The binder covered a surface of an Enterobacterales tail fiber assembly protein where hydrophobic and aromatic side chains, mostly on strands, lay between acidic patches. Structures and outcomes alike were computational: prediction, not an assay, decided how each candidate fared.

Target sequence: MKLTDENKRKPVITLHSIMEGSSSITQVFYDEDGDWQFFDSEIISETDYMVVGVNQIISVDNSLLFLPDMSLGEKVQRTSKSGGWEKF

Starting binder: MEEELKEEFEREKTAVISFARLLKRLRSRSGFRIEVLEEEELERFEELVEELDESDDPKSIAESLEKIESFFSDKGHLGSLFKDYVSAKLEEDQ

The binder's first helix set Leu22 and Leu26 against the target's Ile13, Gln37, Phe39 and Tyr49, while Arg21 and Arg25 met the acidic patch around target Asp33. The following loop ran past target Ile44 and Glu46, and the fourth helix stretched from target Thr47 to Pro11. Each candidate was made from, and compared with, the best binder so far, called the parent sequence.

With His77Ser + Lys89Gln, predicted binding was compromised. Both new residues kept their packing, on the target's Thr47 and Pro11 respectively, but neutral Gln89 lost the salt bridge to target Asp35. Either edit could have been responsible, and neither was kept.

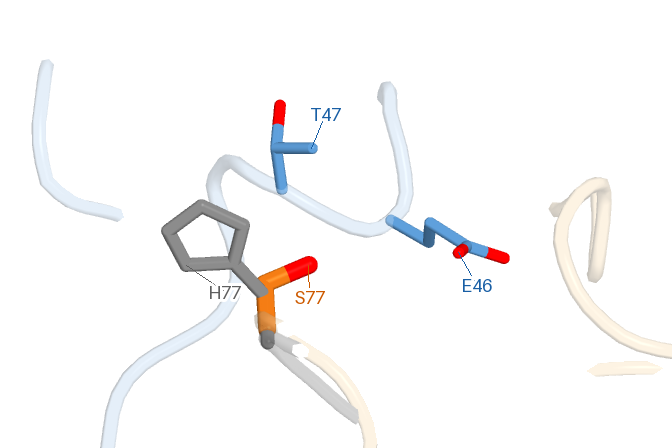
His77Ser near target Glu46 and Thr47, with the old side chain gray, the new one orange and target residues blue. Here and below, any dashes link polar atoms that lie close in one sampled model; a bond that most other predictions lack is treated as absent in the text.

The Leu26Phe + Leu78Phe variant was predicted to bind worse and was dropped. Phe26 added target Ile13 to its contacts with Phe39 and Tyr49, while Phe78 lost a marginal touch on target Glu46. The rings may have been too bulky, although the contacts did not establish this.

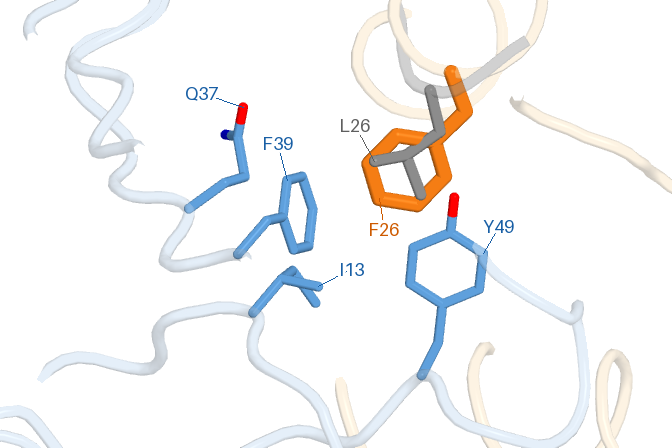
Leu26Phe with target Ile13, Gln37, Phe39 and Tyr49.

The Ser30Arg mutant was expected to bind about as avidly as the parent sequence, which stayed. Neither side chain at this loop position engaged the target consistently, so the added charge apparently found no partner.

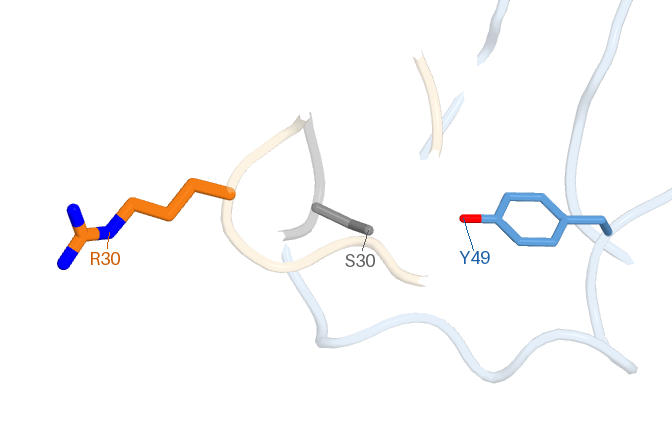
Ser30Arg with target Tyr49.

Arg25Lys + Arg29Leu + Glu91Trp left predicted binding essentially untouched and was not adopted. Lys25 kept the salt bridges to target Asp31 and Asp33 and added Asp35. Leu29 traded a hydrogen bond to target Gln37 for contact with Phe39, and Trp91 lay against target Arg9. The binder's Leu26 lost target Phe39, so gains and losses may have cancelled.

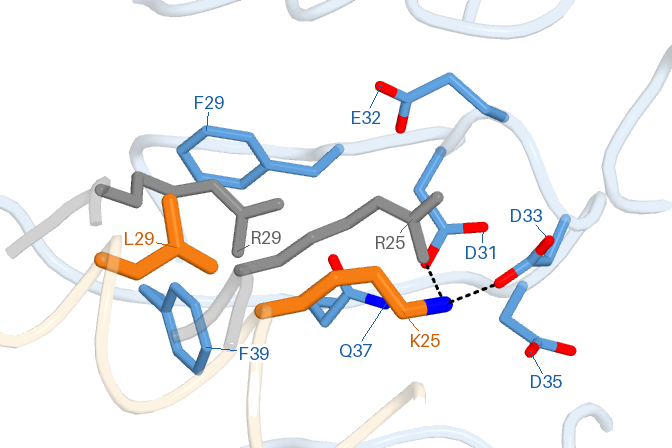
Arg25Lys + Arg29Leu with target Phe29, Asp31, Asp33, Asp35, Gln37 and Phe39.

The Arg21Tyr + Glu91Arg + Glu92Asp variant bound far worse in the prediction and was discarded. Tyr21 rested on target Asp33 but could not replace arginine's salt bridge. In the fourth helix, Arg91 made no lasting contact, and Asp92 lost a backbone hydrogen bond to target Asn7. The missing charge pair was a plausible, unisolated cause.

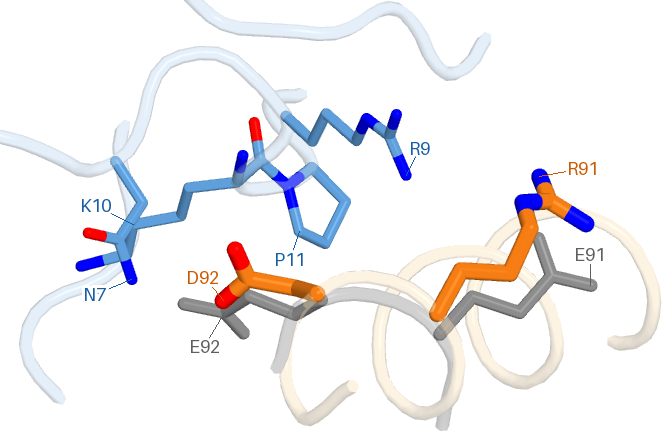
Glu91Arg + Glu92Asp with target Asn7, Arg9, Lys10 and Pro11.

The Ile34Leu + Lys75Ile + Glu91Gln mutant was expected to bind less avidly, so the parent sequence stood. Leu34 met target Glu46 and Tyr49 as isoleucine had, position 75 stayed off the interface, and Gln91 gained a hydrogen bond to target Arg9. These contacts did not explain the decline.

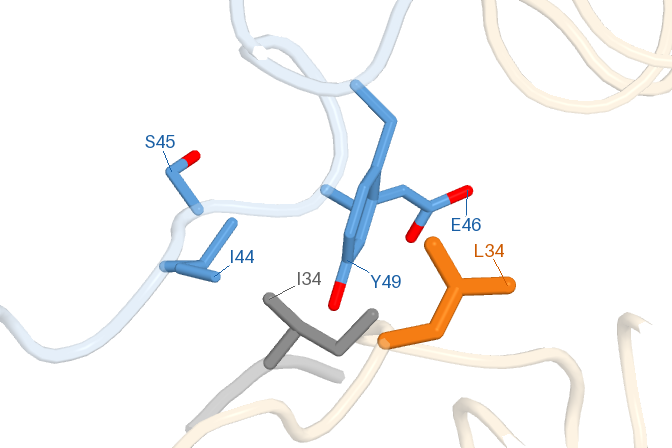
Ile34Leu with target Ile44, Ser45, Glu46 and Tyr49.

Leu22Gly alone weakened predicted binding and was rejected. Leucine had lain against target Ile13 and Gln37, whereas glycine held no contact. Removing the side chain probably left a gap, and glycine's flexibility may also have loosened the first helix.

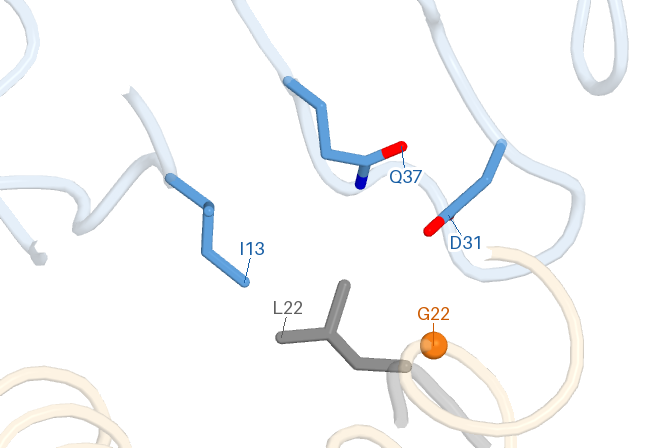
Leu22Gly with target Ile13, Asp31 and Gln37.

The Arg33Lys variant was modelled to bind about as well and was not kept. Lysine gave up arginine's contact with target Ile44, and the binder's neighboring Ile34 left target Tyr49. Neither contact seemed essential.

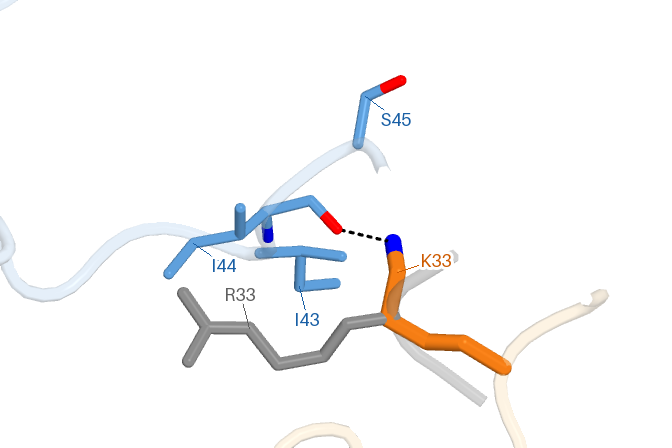
Arg33Lys with target Ile43, Ile44 and Ser45, the old binder overlaid on the new pose.

The Gln94Arg mutant was expected to bind much as the parent sequence did, and was set aside. The binder's terminal residue lost its backbone hydrogen bond to target Arg9, as did Glu92 to target Asn7, suggesting that these bonds contributed little.

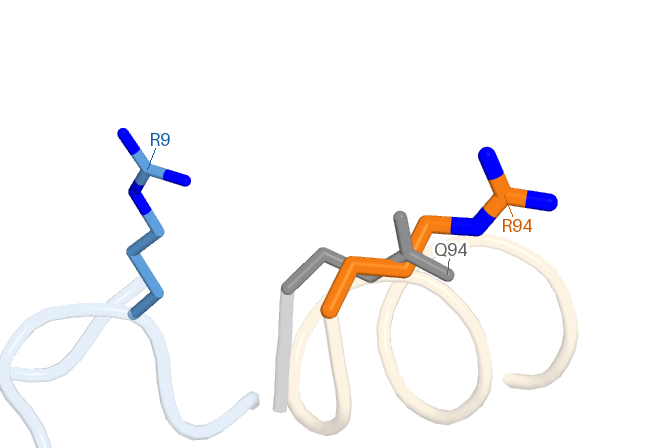
Gln94Arg with target Arg9.

With Val36Ser, predicted binding improved, and this candidate became the parent sequence. Valine had only grazed target Glu46, whereas serine hydrogen-bonded to it through both backbone and side chain. A small hydroxyl donor evidently suited the carboxylate better than a branched hydrocarbon.

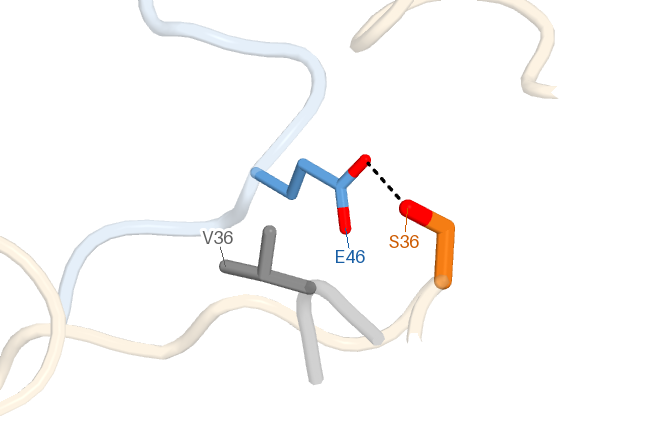
Val36Ser with target Glu46, the old binder overlaid on the new pose.

The Leu26Val + Leu78Ile + Asp84Glu variant was predicted to bind worse and went no further. Shorter Val26 retained target Tyr49 but no longer reached Phe39. Ile78 gained a backbone hydrogen bond to target Glu46, and Glu84 stayed on target Val51. Thinner coverage of the aromatic patch may have contributed.

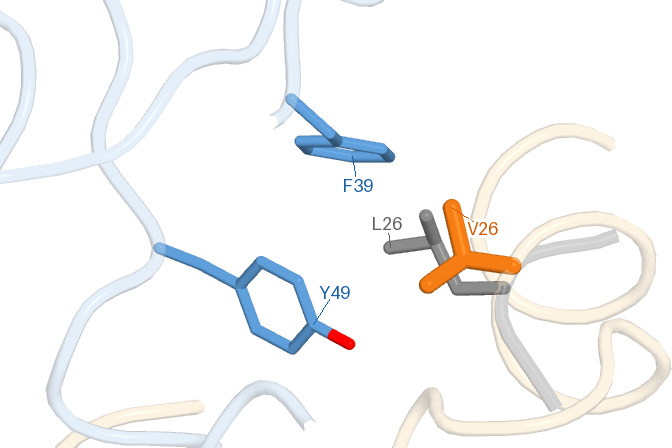
Leu26Val with target Phe39 and Tyr49.

The Arg21Gln + Leu81Gln + Gln94Asp mutant was expected to bind far less avidly and was discarded. Gln21 lost the salt bridge to target Asp33, and Asp94 was out of contact. Gln81 kept target Tyr49 and hydrogen-bonded to Val51's backbone but left Met50, placing a polar group on a hydrophobic patch. Both candidates lacking Arg21 had now fared much worse, though each carried other edits.

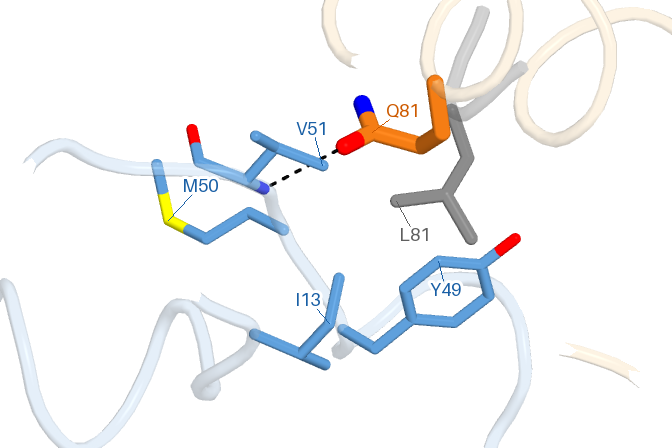
Leu81Gln with target Ile13, Tyr49, Met50 and Val51.

Ser18Arg + Leu26Ile + Tyr85Phe improved predicted binding, and all three edits entered the parent sequence. Where Ser18 had by then only brushed target Asp35, arginine formed a salt bridge with it and hydrogen-bonded to Asp33's backbone. Ile26 preserved contact with target Phe39 and Tyr49. Phe85 exchanged a hydrogen bond to target Asp35 for packing on Pro11. Extra positive charge plausibly suited the acidic patch, but no edit could be credited alone.

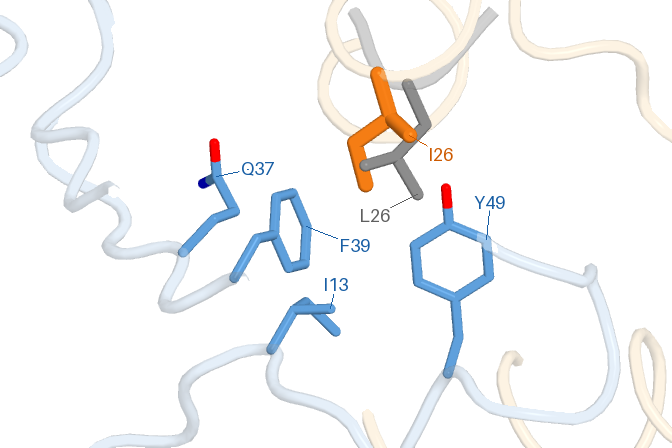
Leu26Ile with target Ile13, Gln37, Phe39 and Tyr49.

The Phe32Gly + Arg33Lys + His77Phe variant had weaker computed binding and was dropped. Gly32 abandoned the ring's contacts with target Glu46 and Tyr49. Phe77 lay against target Glu46 and Thr47 but lacked histidine's hydrogen bond to the Tyr49 backbone. Position 33 made no stable contact either way and had tolerated lysine before, pointing toward the other two edits.

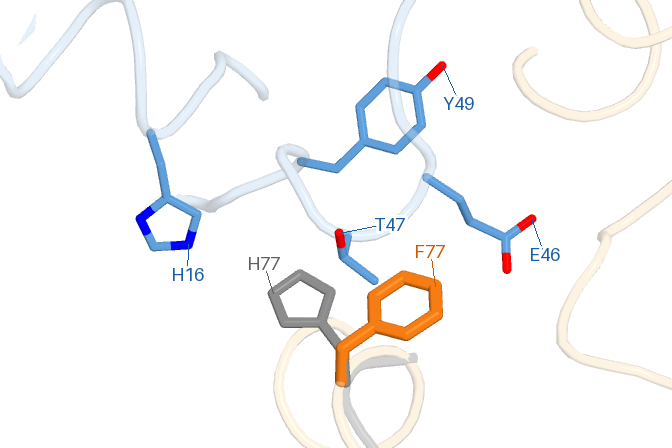
His77Phe with target His16, Glu46, Thr47 and Tyr49.

The Arg18Val + Glu35His + Phe85Arg mutant was expected to bind far less avidly and was rejected. Val18 touched target Ile13 and Asp35 without a salt bridge, the binder's His35 remained at target Glu46, and Arg85 left target Pro11 for His16, Thr47, Met50 and Val51. The whole binder sat differently, so these contacts could not be read as local gains.

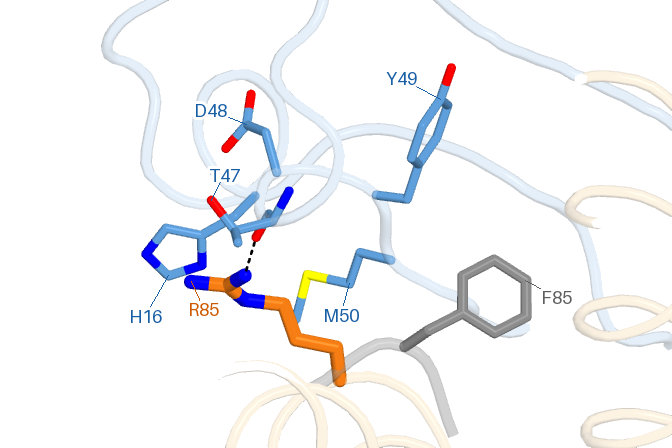
Phe85Arg with target His16, Thr47, Asp48, Tyr49 and Met50, the old binder overlaid on the new pose.

With Leu22Ile + Glu35Asp, predicted binding improved, and both edits were kept. Ile22 still supplied a hydrophobic side chain, now against target Asp35 instead of Ile13 and Gln37. The binder's shorter Asp35 kept its backbone hydrogen bond to target Glu46 without crowding the two negative charges together, which may have helped. The gain came although binder Lys89 lost both its salt bridge to target Asp35 and its like-charge approach to Lys10.

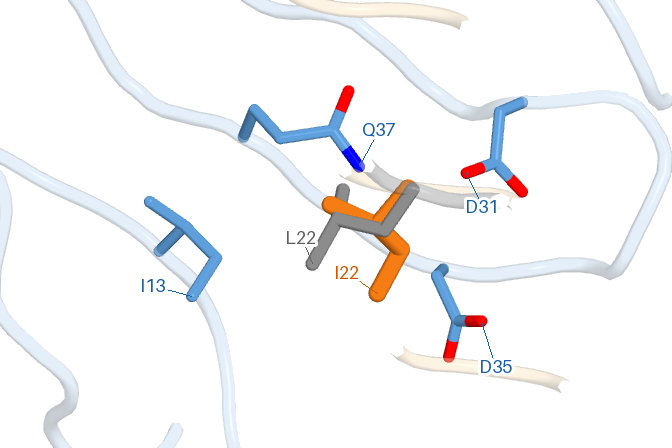
Leu22Ile with target Ile13, Asp31, Asp35 and Gln37.

The best design carried Ser18Arg + Leu22Ile + Leu26Ile + Glu35Asp + Val36Ser + Tyr85Phe. It was predicted to bind far better than the starting binder, with a confidently modelled interface.

Final binder: MEEELKEEFEREKTAVIRFARILKRIRSRSGFRIDSLEEEELERFEELVEELDESDDPKSIAESLEKIESFFSDKGHLGSLFKDFVSAKLEEDQ

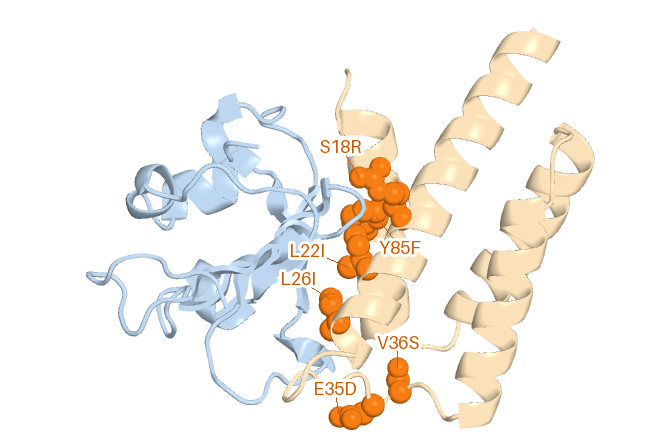
The final complex, with the target pale blue, the binder pale orange and side chains differing from the start as orange spheres.

Overall, the predictions favored positive side chains at binder positions 18, 21 and 25, facing the target's Asp31, Asp33 and Asp35. They favored medium aliphatic residues at 22 and 26, the latter spanning target Phe39 and Tyr49, with Phe32 on the same aromatic patch. Beside target Glu46, they preferred a small hydrogen-bond donor at 36 and possibly a shorter acid at 35. Along the fourth helix, the best design retained His77 bonded to the target backbone, Leu81 on target Tyr49 and Met50, and Phe85 on target Pro11. Single edits at binder positions 30, 33 and 94 made little difference.

The predictions argued against glycine at 22 and, less certainly because edits came together, against neutralizing 18 or 21, valine or phenylalanine at 26, removing Phe32 or His77, and polar or charged residues at 81 and 85.